# Side-chain swaps in a nanobody against single-stranded DNA-binding protein

The target was single-stranded DNA-binding protein from Alphaproteobacteria.

Target sequence: MINFAKFEVIGNVGAIQASGNVTHLKIASNFRRKNGEEWVDDTNWNRVTIFNERYRKTIAERLRVGDLIFAEGTMRDTSYEREGETVFTTDQIVEKFGILSSNARAD

Starting nanobody, numbered sequentially along its chain: QLQLVESGGGLVQAGGSMRLSCAASGSVEIRVSGWHRQAPGKQRELVAAISRRSTYYDDSVKGRFTISRDNTKNTVYLQMNSLKVEDTAVYYCARWTLRNDVWIDYWGQGTQVTVSS

All structures and binding effects described here, however plausible, were computed rather than measured.

## Trial 1: S51->D

Introduced into the starting binder, S51->D was a large setback for predicted binding. In CDR2, S51 had hydrogen-bonded to target E8 and rested against target F70, whereas the variant could not be placed reliably. A negative charge probably fitted poorly between an acid and an aromatic ring.

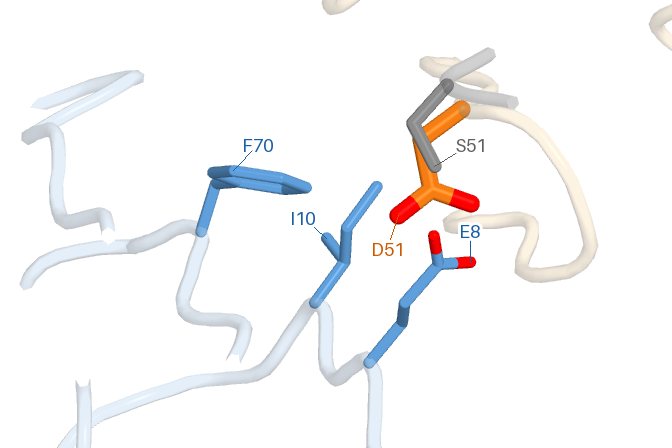
S51->D is shown with the old side chain gray, the new one orange, and target E8, I10 and F70 blue. These views use one predicted model apiece and draw its polar contacts as dashes; the description keeps to bonds found in a majority of the models.

## Trial 2: D105->Q

The D105->Q variant was expected to bind about as well as the baseline. Neither side chain at this CDR3 position touched the target consistently. Elsewhere, binder D101 gained contacts with target R54 and Y55, while framework L46 lost target L68. The swap was not kept.

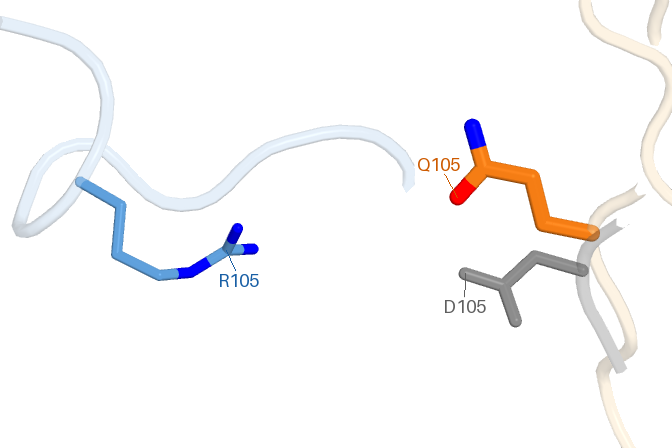
The binder's D105->Q swap is shown with target R105.

## Trial 3: D101->L

With D101->L, the binder ended up binding far worse in the prediction. D101 in CDR3 had formed a salt bridge with target K96, and no dependable pose emerged with leucine. Similar in size but nonpolar, leucine presumably left the lysine without its partner.

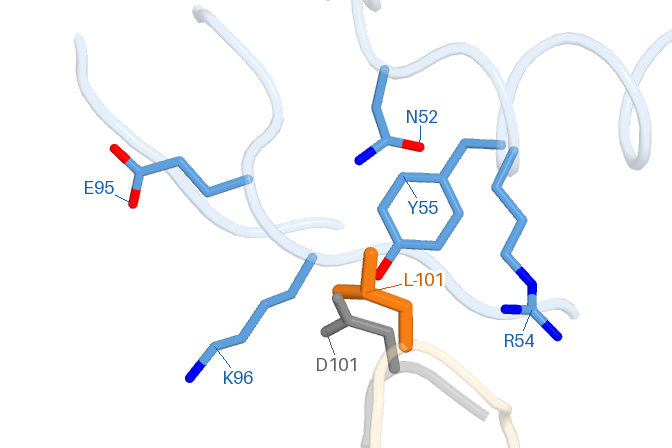
D101->L appears with target N52, R54, Y55, E95 and K96.

## Trial 4: Y56->L

After Y56->L, computed binding deteriorated versus the baseline. The CDR2 tyrosine had lain against target I10 and L68. The variant's placement was uncertain, but leucine may have covered this hydrophobic patch less well than a broad ring.

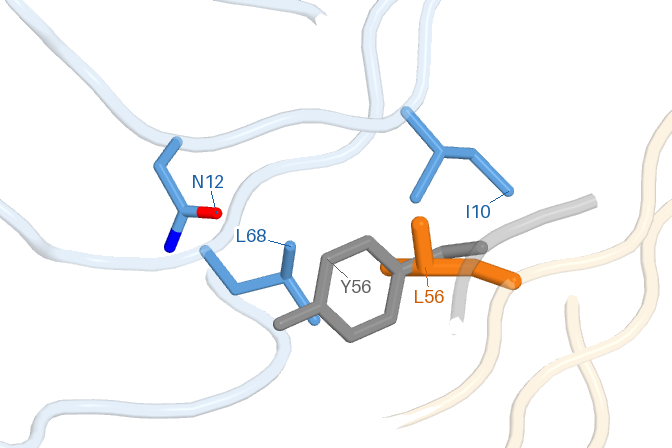
Y56->L is drawn with target I10, N12 and L68.

## Trial 5: R53->Y

In this binder, R53->Y was an improvement for predicted binding, and it entered the baseline. Both residues at this CDR2 position leaned on target E8 and hydrogen-bonded to it through the backbone. These unchanged contacts did not explain the gain.

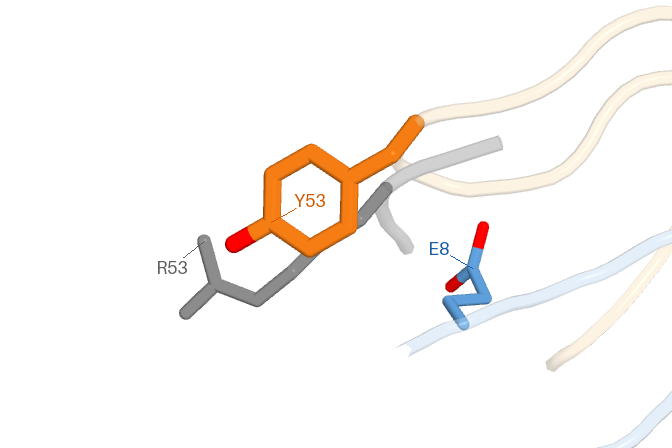
R53->Y is shown beside target E8.

## Trial 6: Y56->M

The Y56->M variant was predicted to bind far less tightly than the new baseline. Binder Y56 had packed against target L68, and methionine left the binding mode unresolved. Together with the leucine result, this suggested that hydrophobicity alone could not replace tyrosine's flat, rigid ring.

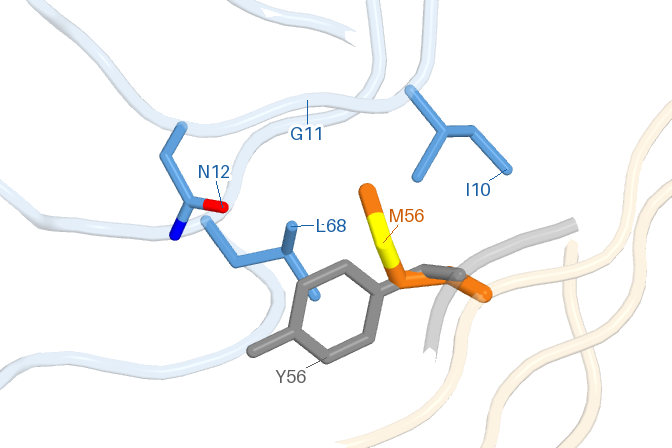
Y56->M appears with target I10, G11, N12 and L68.

## Trial 7: W103->M

As for W103->M, the binder ended up with worse modelled binding. W103 in CDR3 had covered target F70, G98 and L100 and hydrogen-bonded to the backbone of target I99. Methionine kept only the F70 and G98 contacts. A new backbone hydrogen bond between binder D101 and target Y55 apparently did not compensate.

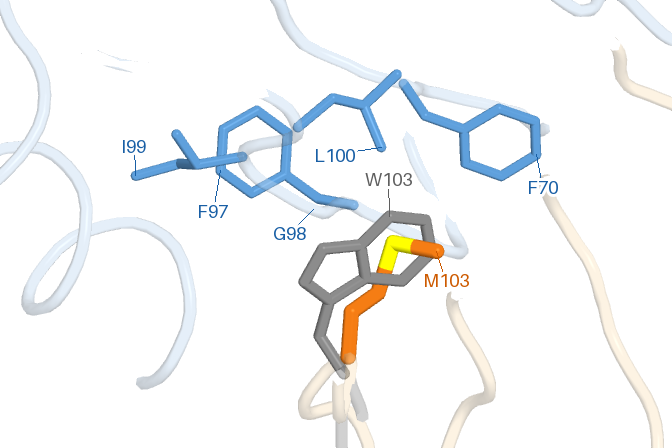
W103->M is drawn with target F70, F97, G98, I99 and L100.

## Trial 8: D101->N

With D101->N, predicted binding fell below the baseline. The salt bridge to target K96 became a hydrogen bond. Asparagine nearly preserves aspartate's shape, so the charge itself probably mattered, as the leucine variant had also suggested.

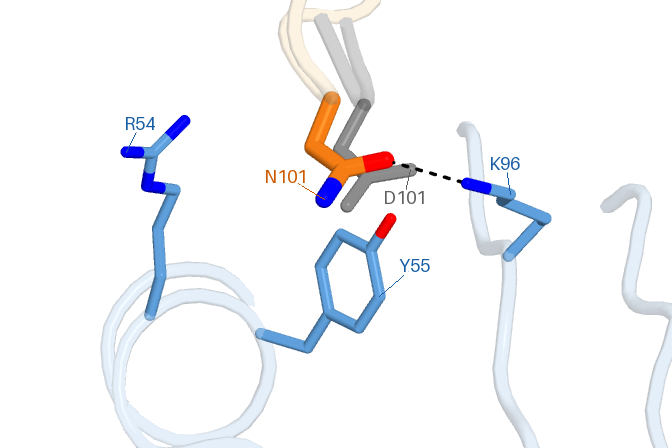
D101->N is shown with target R54, Y55 and K96.

## Trial 9: S51->A

Introducing S51->A improved computed binding, and the swap was carried forward alongside R53->Y. Alanine gave up the hydrogen bond to target E8 but stayed against target F70. Binder R52 gained a backbone hydrogen bond to that same E8, and binder D101 gained hydrogen bonds to target N52 and Y55. Given the aspartate result, this site seemed to prefer a small nonpolar residue.

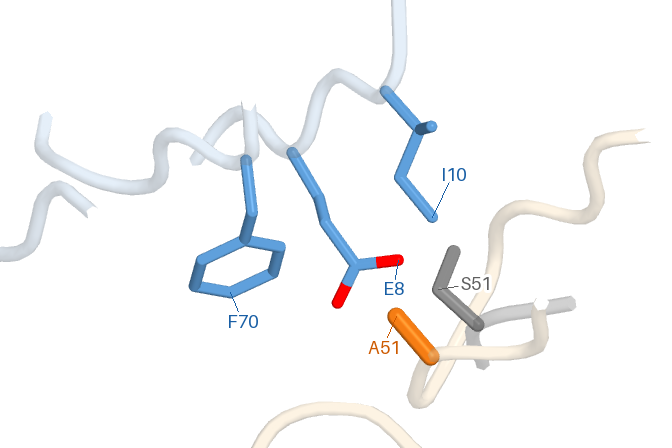
S51->A appears with target E8, I10 and F70.

## Trial 10: N100->D

The N100->D variant was expected to bind about as tightly as the baseline and was set aside. Either residue at this CDR3 position only grazed target R54, probably too lightly for an opposite charge to help.

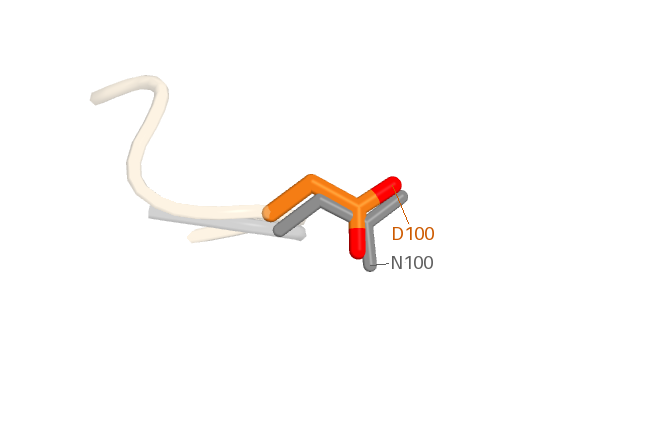
N100->D is shown with no target residue near enough to draw.

## Trial 11: W103->V

W103->V left the binder with far worse predicted binding. Tryptophan had spanned target F70, G98, I99 and L100 and bonded to the I99 backbone, while valine yielded no trustworthy complex. Its short, branched side chain offers neither that reach nor a hydrogen-bond donor, which likely explained the loss.

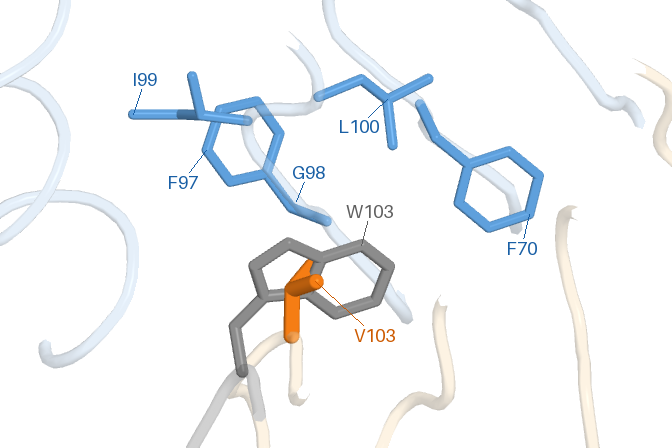
W103->V is drawn with target F70, F97, G98, I99 and L100.

## Trial 12: W96->E

After W96->E, modelled binding deteriorated sharply versus the baseline. W96 in CDR3 had rested on target L100, and the variant could not be positioned with confidence. Placing a charge against a nonpolar surface was plausibly costly, though the tryptophan may also have supported its own loop.

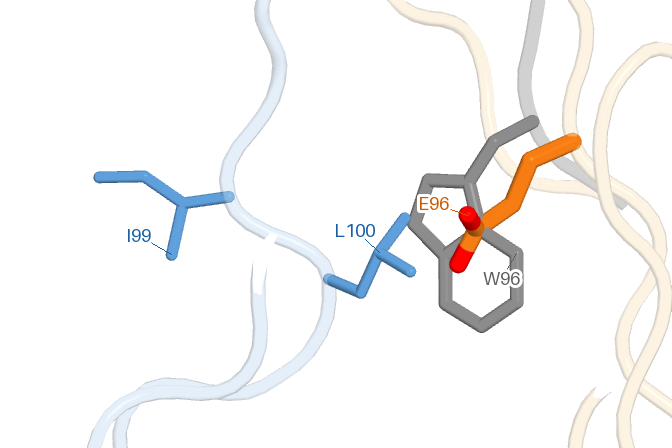
W96->E appears with target I99 and L100.

## Trial 13: R31->I

Introduced into CDR1, R31->I was an improvement for predicted binding and joined the baseline. Arginine had formed a salt bridge with target E72 and touched target F70 and K96, bringing its positive charge close to the lysine's. Isoleucine retained only the F70 contact.

Meanwhile, binder E29 gained a salt bridge to target K96, binder D101 met target R54, and binder W103 reached target F97. Relief of the repulsion, together with these new contacts, probably outweighed the lost salt bridge.

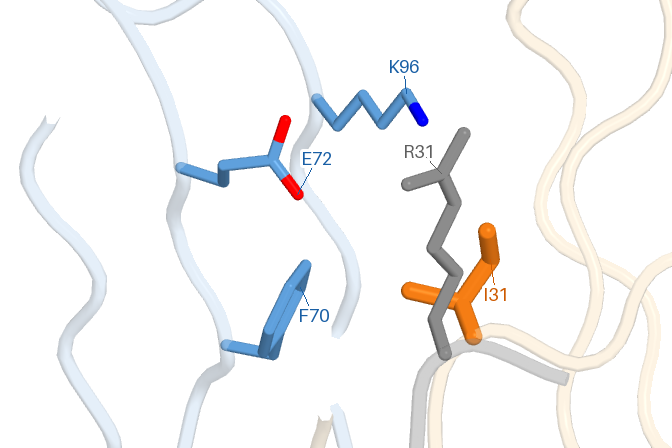
R31->I is shown with target F70, E72 and K96.

## Trial 14: V102->Y

The V102->Y variant was predicted to bind about as well as the baseline. In CDR3, valine had merely brushed target R54, whereas tyrosine settled against it. The added contact brought no clear benefit, so valine stayed.

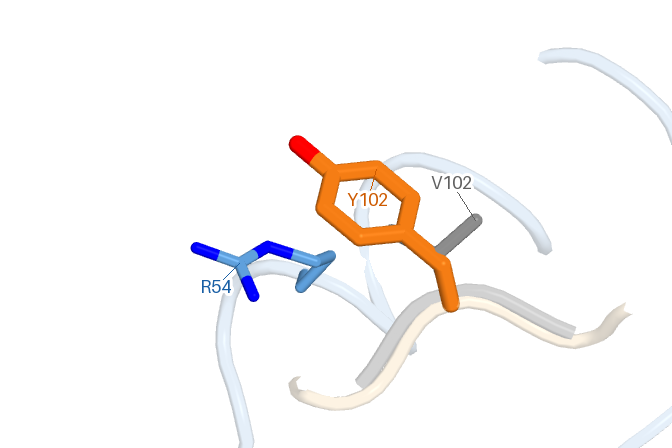
V102->Y is drawn beside target R54.

## Trial 15: W103->Y

As for W103->Y, computed binding ended up far worse. Tryptophan had contacted target F70, F97, G98 and I99, but tyrosine touched only G98 and lacked the hydrogen bond to the I99 backbone. Binder L46 also lost target S101. With methionine and valine also faring poorly, the site appeared to need the indole's particular shape and NH group.

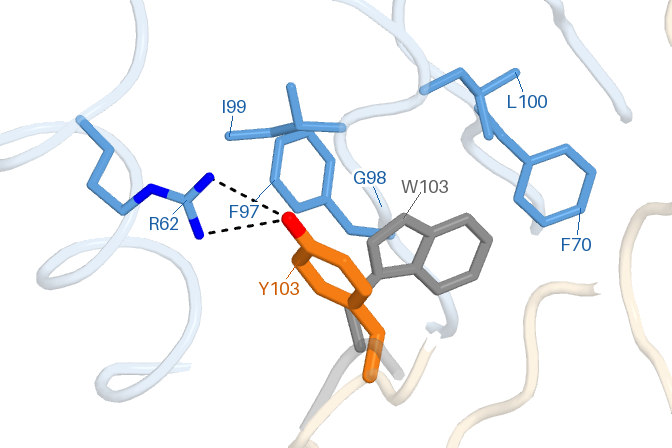
W103->Y appears with target R62, F70, F97, G98, I99 and L100.

## Trial 16: S54->A

With S54->A, predicted binding held roughly steady, and the baseline stayed unchanged. Alanine at this CDR2 position kept the backbone hydrogen bond to target E8 and the packing against target E8 and I10. Only the hydroxyl's bond to E8 disappeared, suggesting that it contributed little.

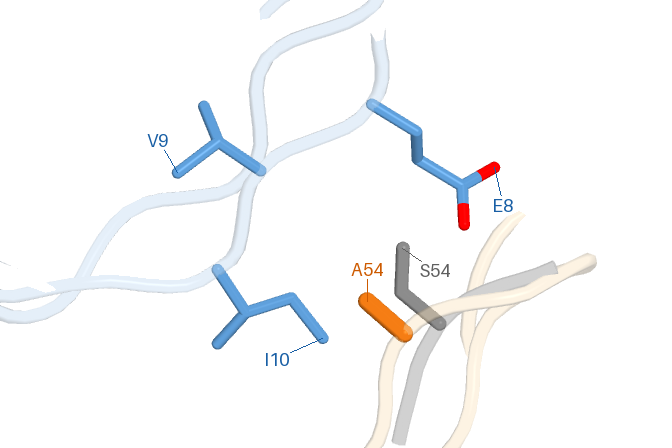
S54->A is shown with target E8, V9 and I10.

## The best design and what the target favored

The best design combined R31->I + S51->A + R53->Y. It was predicted to bind far better than the start, with a confidently modelled interface.

Final sequence: QLQLVESGGGLVQAGGSMRLSCAASGSVEIIVSGWHRQAPGKQRELVAAIARYSTYYDDSVKGRFTISRDNTKNTVYLQMNSLKVEDTAVYYCARWTLRNDVWIDYWGQGTQVTVSS

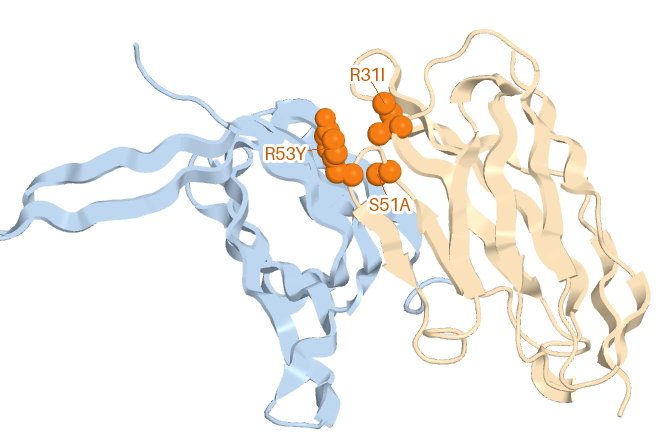
The final complex shows the target in pale blue, the binder in pale orange, and the side chains from R31->I + S51->A + R53->Y as orange spheres.

The predictions favored nonpolar cover over the target's strands. Binder I31, V32, A51 and W103 gathered around target F70, and W103 also lay along target F97 to I99, bonding to the backbone. Binder W96 covered target L100, and binder Y56 covered target I10 and L68. Every replacement tried for Y56, W96 or W103 lowered predicted binding.

Near target E8, the predictions preferred alanine at binder position 51 and tyrosine at 53, with backbone hydrogen bonds seemingly more useful than serine hydroxyls. Aspartate was preferred at binder position 101, although in the final model it engaged target N52, R54 and Y55, while binder E29 paired with target K96. Binder positions 54, 100, 102 and 105 tolerated the swaps tried without gaining from them.

Overall, the predictions favored keeping the large aromatic residues and the charge of D101, while avoiding an acid at binder position 51 or 96 and a positive charge beside target K96.